# Designing a minibinder against YwnA

YwnA is a helix-turn-helix transcriptional regulator. The site considered here is a largely helical surface where hydrophobic side chains lie among positively charged ones.

Target sequence: MKKISSRFSVAVHILSLLALSPSPCTSEFIAESVKTNPVIIRRIIGKLKKAGLVNVRPGAGGAYLTKEKDKITLLDVYRAVEVVEEDELFHFHENPNPECPVGANIESVFRSKILQAQMVLERELSQVTLAQLVTEISEKTGSLES

Starting binder, 66 residues: MSRSDLEFLLEDYIDYPDDPYEILEEFSDEDLEEFKKIFRKYREEYPEEWREFMRAYREIRRRRNQ

Folding the sequences together gives this model.
Amino acid sequence: MKKISSRFSVAVHILSLLALSPSPCTSEFIAESVKTNPVIIRRIIGKLKKAGLVNVRPGAGGAYLTKEKDKITLLDVYRAVEVVEEDELFHFHENPNPECPVGANIESVFRSKILQAQMVLERELSQVTLAQLVTEISEKTGSLES
Amino acid sequence: MSRSDLEFLLEDYIDYPDDPYEILEEFSDEDLEEFKKIFRKYREEYPEEWREFMRAYREIRRRRNQ
Repeated sequence: MKKISSRFSVAVHILSLLALSPSPCTSEFIAESVKTNPVIIRRIIGKLKKAGLVNVRPGAGGAYLTKEKDKITLLDVYRAVEVVEEDELFHFHENPNPECPVGANIESVFRSKILQAQMVLERELSQVTLAQLVTEISEKTGSLES
Repeated sequence: MSRSDLEFLLEDYIDYPDDPYEILEEFSDEDLEEFKKIFRKYREEYPEEWREFMRAYREIRRRRNQ
């Protein structure tokens, strides 16, 4: 299953709503916009809270940002909700023949290329802020006053 | 909850094994049974997570049946 992209996209959707809302958003309100179950929203909000990006008012009073939207990058969100262990991105077959030149070296060479690709992804995500994203959303809707 | 919602929660639990009691307390009886059915397919791959889930599941079922 490809739920990693689903967690990330839902997290970005949550944060966009919080950035555009004048008041805290309940899990139920967020779930309606995302079209998912509030239990899933609360679970993702928990991860965002642990990362220091949001907080929640007591007694279902709703979630709100704890950082300015121009200080939150998509990389911050990615790291908050995804399992970021490079060893877990790709499982290489174990114990290739060390007396074969290919077997002795294939893991390190291939792993190097995967790590390079991951670095490019993280660099690109670090260049996009939540503020930029919600500005673009507002421009596309044309009808949102803020 | 839909089957895709339950699958999302299962995969997230596997990646971030918190106290399963906190997650499962929000489930209806119907959702709890469907989640167990889905999780059972993966019990050999994630045996520790399955054992912790079953401990919490049995306690929740016991409490709700009182």

The target's V39, I40 and I44 formed a hydrophobic patch, bordered by R7, R42, R43 and K47, with V81, E82 and V83 nearby. The binder covered this site mainly with helix 1, the following loop and part of helix 2. Every structure here was modeled, and every binding outcome is a prediction rather than a measurement. Each trial altered the reference, meaning the best design so far.

## Trial 1

The first changes were E7→M, L9→G, E11→Y and Y13→E, all in helix 1. L9 had rested against target I40 and R43, while the others made little contact. The mutant was classified as strongly affinity-reducing in prediction and was dropped.

No reliable binding mode emerged. Glycine removes a hydrophobic side chain and destabilizes helices, making L9→G a plausible but unproven cause.

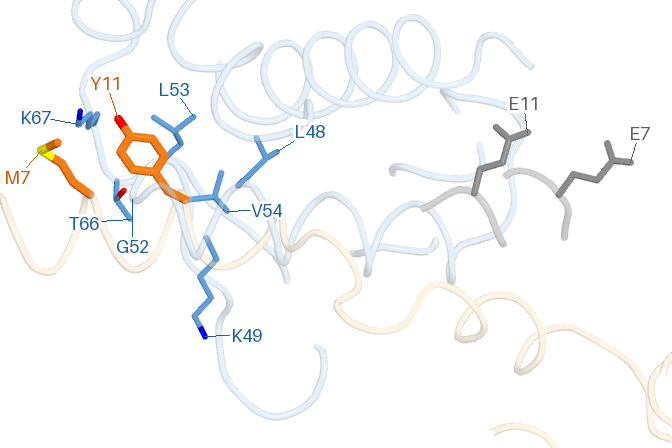
E11→Y and E7→M, overlaid on the earlier pose, are shown with target residues including K49, L53 and K67 (old side chains gray, new orange, target blue). Dashes in these pictures mark polar contacts in a single prediction; the text follows the consensus of the predictions, so the two can differ.

## Trial 2

D5→N altered a helix 1 contact with target I40, and E26→I replaced a helix 2 residue that touched target V39 and paired with R42. Predicted association was heavily disfavored relative to the reference, which stood.

The binder could not be placed with confidence. Removing negative charges beside a positive surface may have hurt.

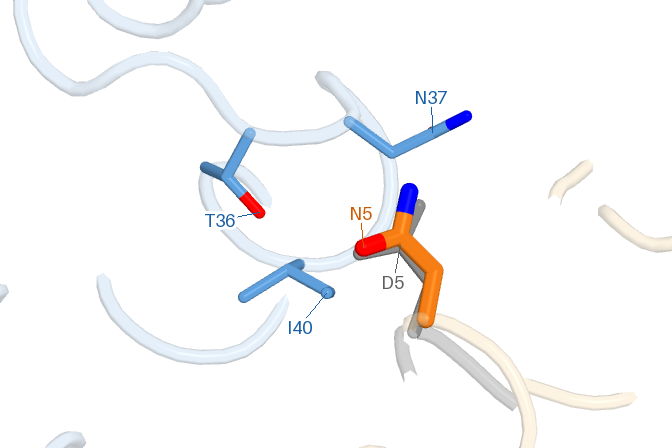
D5→N is shown with target T36, N37 and I40.

## Trial 3

This trial combined F8→Y, L9→F, E11→D and E26→F. F8 had lain against target R7, I40 and I44, beside L9; E11 was peripheral, and E26 paired with target R42. I judged the set a heavy loser for predicted binding, and it was not kept.

Its placement was uncertain. Crowding at the patch and removal of E26's charge were both possible causes.

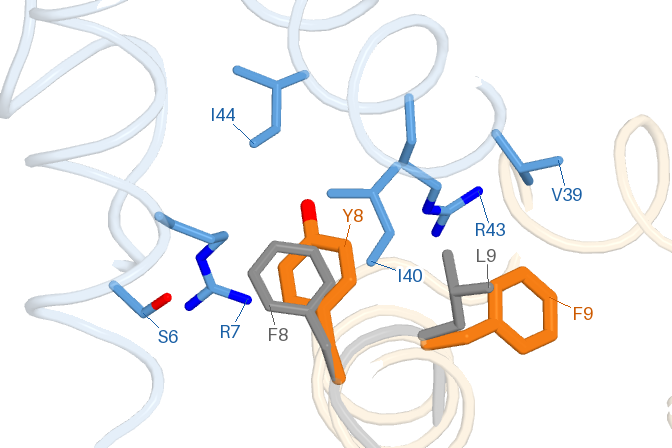
F8→Y and L9→F, overlaid on the earlier pose, appear with target R7, I40, R43 and I44.

## Trial 4

D5→E and L9→E changed two helix 1 residues that touched target I40. With both in place, predicted binding fell sharply, and the reference stayed.

No dependable complex resulted. D5→E preserved charge, whereas L9→E introduced a carboxylate at a hydrophobic contact, probably a costly place to shed water.

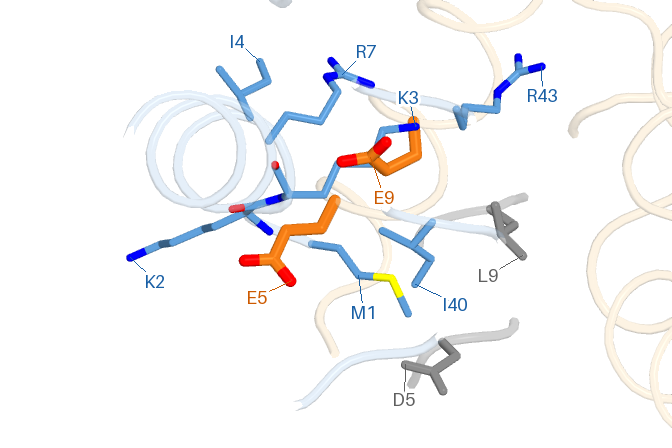
L9→E and D5→E, overlaid on the earlier pose, appear with target R7, I40 and R43.

## Trial 5

F8→W enlarged the helix 1 ring that met target R7, I40 and I44. The prediction classified this mutant as affinity-enhancing, and it became the reference.

W8 kept those contacts and added a hydrogen bond to target S6, while binder Y16 gained contact with target R7. Tryptophan likely suited this patch edge because it combines a broad hydrophobic face with an NH donor, which phenylalanine lacks.

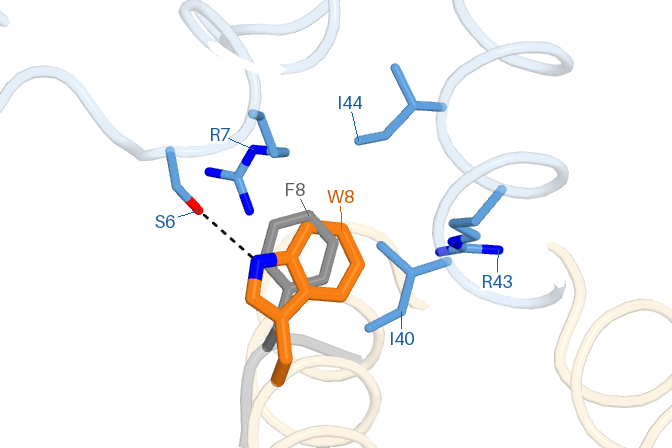
F8→W is shown with target S6, R7, I40, R43 and I44.

## Trial 6

I23→Y replaced a helix 2 residue lying against target R43. For this binder, modeled association was disfavored relative to the reference, so I23 remained.

Y23 still touched R43, but that arginine lost its packing with binder D12 and its hydrogen bond with the Y16 backbone. The larger ring may have disturbed a target side chain shared by several binder residues.

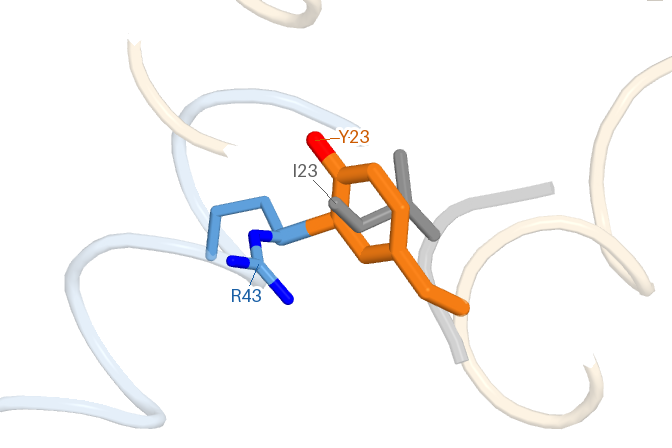
I23→Y is shown with target R43.

## Trial 7

L10→M, Y16→F, D18→G and Y21→R came together. In the loop, Y16 had touched target R7, K47, V81 and V83 and hydrogen-bonded to both valine backbones, while D18 by then only grazed target K50. L10 and Y21 had no lasting contact. I called the set a winner for predicted binding, and all four changes entered the reference.

F16 lay against target R7, K47, E82 and V83 and kept its backbone bond to R43, so the tyrosine hydroxyl appeared dispensable. The other new residues made no stable contact, and no single change could be credited.

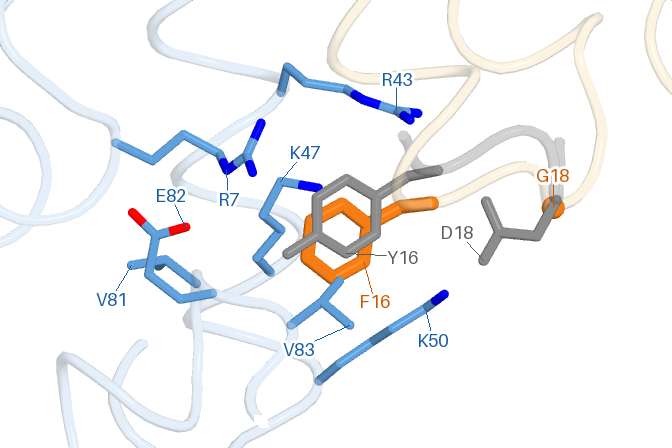
Y16→F and D18→G are shown with target R7, R43, K47, K50 and V81 through V83.

## Trial 8

The changes were M1→F, L9→N, E11→A and E26→I. M1 had touched target N37 and V39, L9 covered target V39, I40 and R43, and E26 paired with target R42; E11 had no regular partner. Computed binding fell steeply, and the set was discarded.

No trustworthy pose was found. A polar residue on the patch, or the missing acid at 26, could have been responsible.

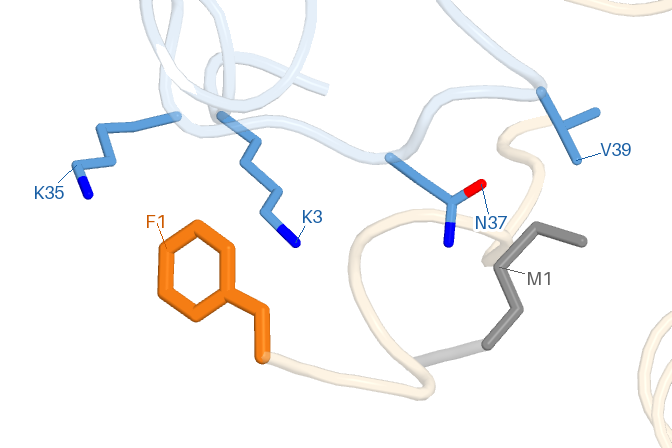
M1→F, overlaid on the earlier pose, appears with target K3, K35, N37 and V39.

## Trial 9

Y13→K replaced a helix 1 residue that only brushed target R43. Its predicted classification was affinity-reducing, so Y13 stayed.

K13 touched R43 just as lightly, and the contacts did not explain the loss. Repulsion between positive charges was one possibility.

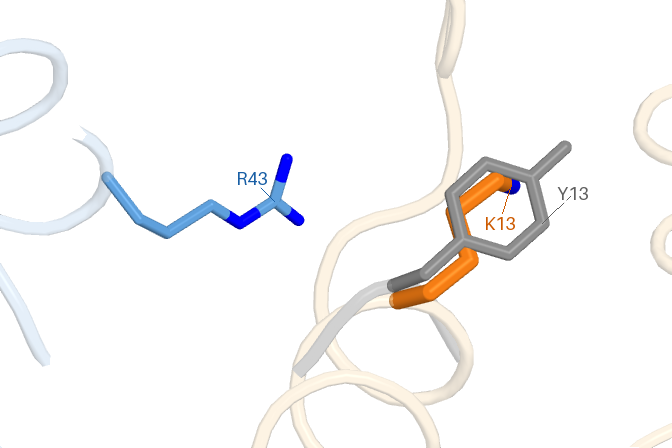
Y13→K is shown with target R43.

## Trial 10

This trial made E11→W, D12→W, F16→Q and E26→Q. E11 had no regular partner, but D12 formed salt bridges with target R7, R43 and K47, F16 supplied the loop's packing, and E26 paired with target R42. Predicted association was strongly disfavored, leaving the reference unchanged.

The binder found no convincing position, probably because two interacting acids and an aromatic contact disappeared together.

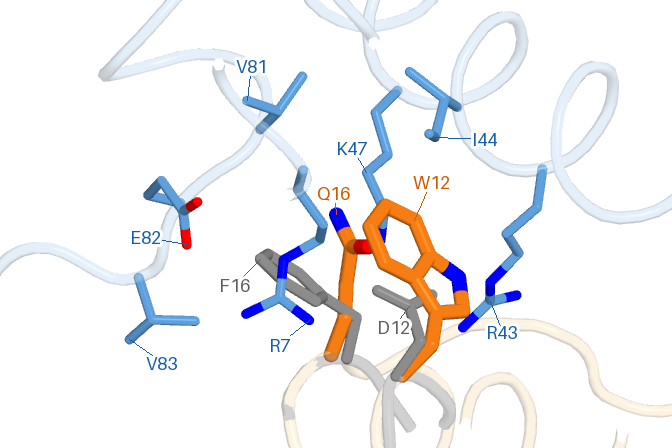
F16→Q and D12→W, overlaid on the earlier pose, appear with target R7, R43, K47 and V83.

## Trial 11

F16→R replaced the loop ring lying against target R7, K47, E82 and V83. I rated it a loser for predicted binding, and F16 was retained.

R16 merely grazed target V83, and binder W8 lost contact with target R43. A flexible cation probably fitted poorly among positive neighbors that had accommodated tyrosine and phenylalanine.

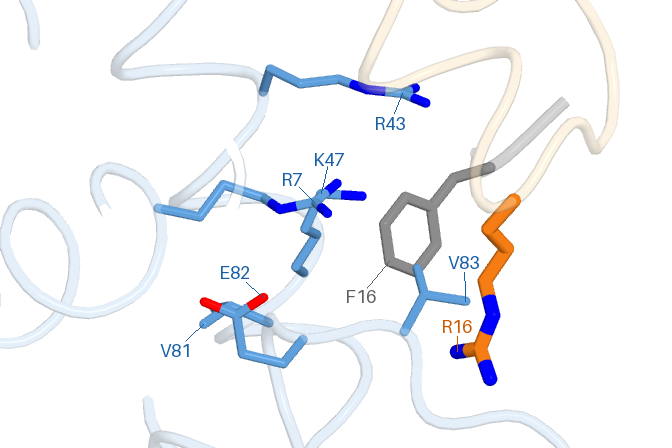
F16→R is shown with target R7, K47, E82 and V83.

## Trial 12

E11→K in helix 1 and I60→F in helix 4 changed residues without stable target contacts. With both in place, predicted binding rose, and this design became the reference.

Neither new residue engaged the target steadily, and binder D12 and I23 lost packing against target R43, although D12's salt bridges survived. The contacts did not explain the gain; an effect on the binder's own fold was possible.

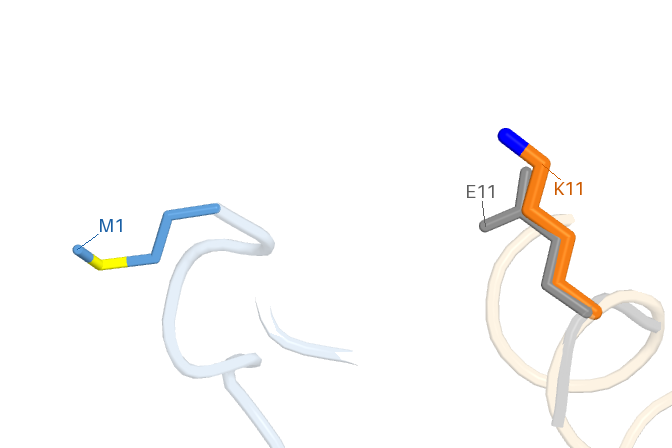
E11→K is shown with target M1.

## Trial 13

D12→E lengthened the helix 1 acid that bridged target R7, R43 and K47. The mutant was predicted to be strongly affinity-reducing and was rejected.

E12 retained those bridges and added packing against R43, so the contacts gave no explanation. The extra methylene may have forced a strained geometry within the charged cluster.

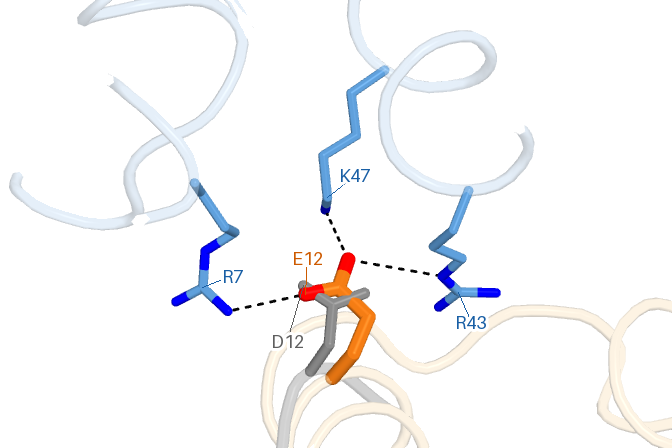
D12→E is shown with target R7, R43 and K47.

## Trial 14

W8→F was paired with the loop change P17→K. W8 had bonded to target S6 and covered R7, I40, R43 and I44, while P17 only skimmed target R43. Modeled association was far less favorable than for the reference, and neither change was kept.

F8 touched target I4, R7 and I40 but lost S6, R43 and I44. Binder F16 also lost its backbone bond to target R43. Both the smaller ring and a loop loosened by losing proline may have contributed.

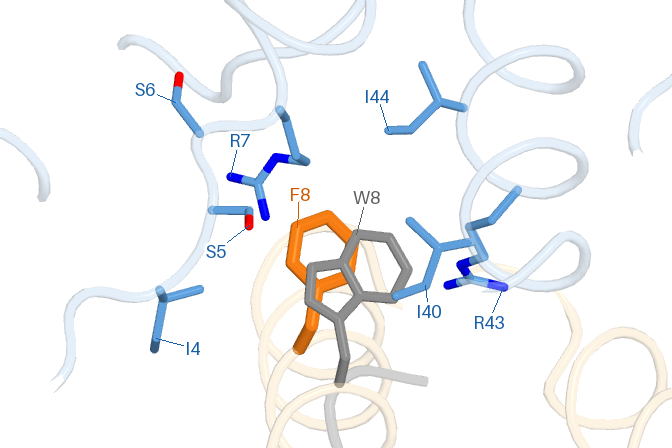
W8→F is shown with target I4, S6, R7, I40, R43 and I44.

## Trial 15

W8→L alone replaced the ring spanning target S6, R7, I40, R43 and I44. I called it a major loser for predicted binding, and W8 stayed.

L8 reached only target I40. New contacts elsewhere, including a hydrogen bond from binder D5 to target T36, apparently could not replace tryptophan's broad surface and donor.

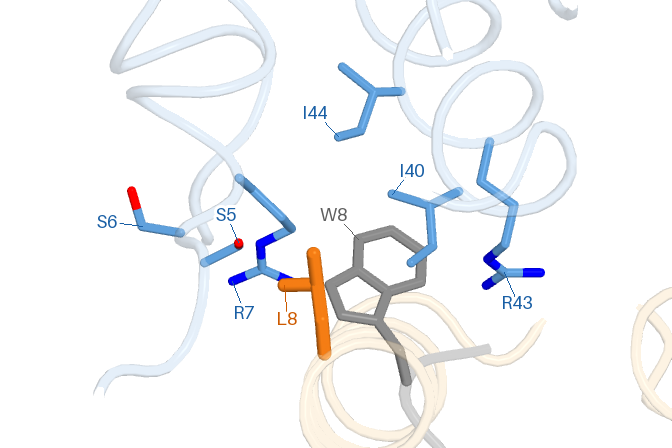
W8→L is shown with target S6, R7, I40, R43 and I44.

## Trial 16

L9→F enlarged the helix 1 residue resting on target V39, I40 and R43. With it in place, predicted binding fell far below the reference, so L9 remained.

F9 kept the same partners, but binder M1 lost target N37, and binder E22 gained salt bridges to target R43 and K50. These shifts suggested that the rigid ring altered how the binder sat.

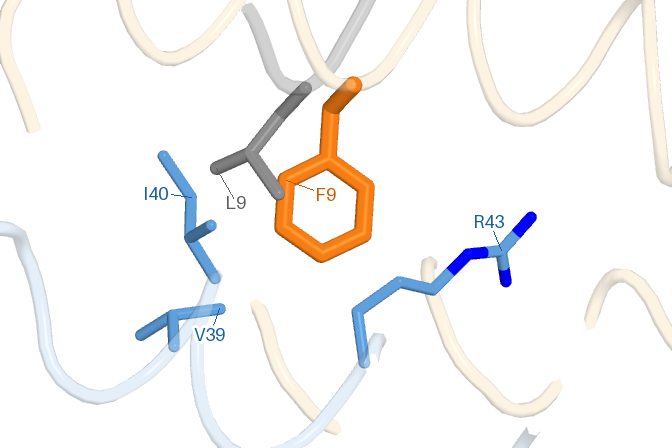
L9→F is shown with target V39, I40 and R43.

## What this target wants from a binder

The best design came from trial 12 and was predicted to bind far better than the start, with a confidently modeled interface. It carried F8→W, L10→M, E11→K, Y16→F, D18→G, Y21→R and I60→F.

Final sequence: MSRSDLEWLMKDYIDFPGDPREILEEFSDEDLEEFKKIFRKYREEYPEEWREFMRAYREFRRRRNQ

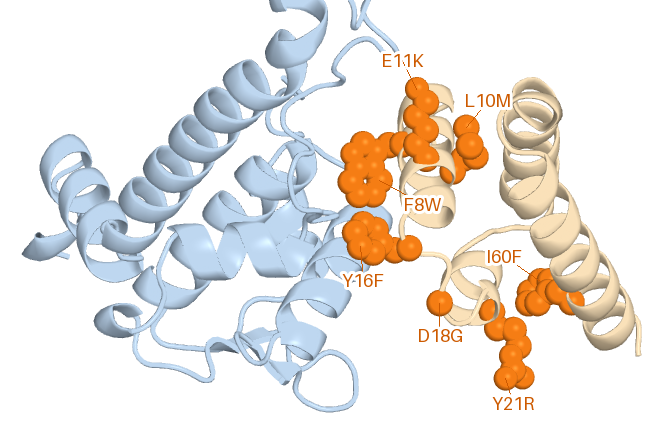
The final complex shows the target in pale blue, the binder in pale orange and side chains differing from the start as orange spheres.

The predictions favored an interface centered on helix 1: tryptophan at 8 to cover the patch and bond to target S6, leucine at 9 against target V39 and I40, and a short aspartate at 12 among target R7, R43 and K47. An aromatic ring at 16 extended the interface toward target V83. Binder M1, D5, D15 and E26 completed it. The acid at 26 seemed worth keeping opposite target R42, although it was never changed alone.

The predictions disfavored smaller residues at 8, phenylalanine at 9, a longer acid at 12, positive charge at 13 or 16, and tyrosine at 23. Glycine and polar residues at 9 also fared poorly, though they were tried only alongside other changes.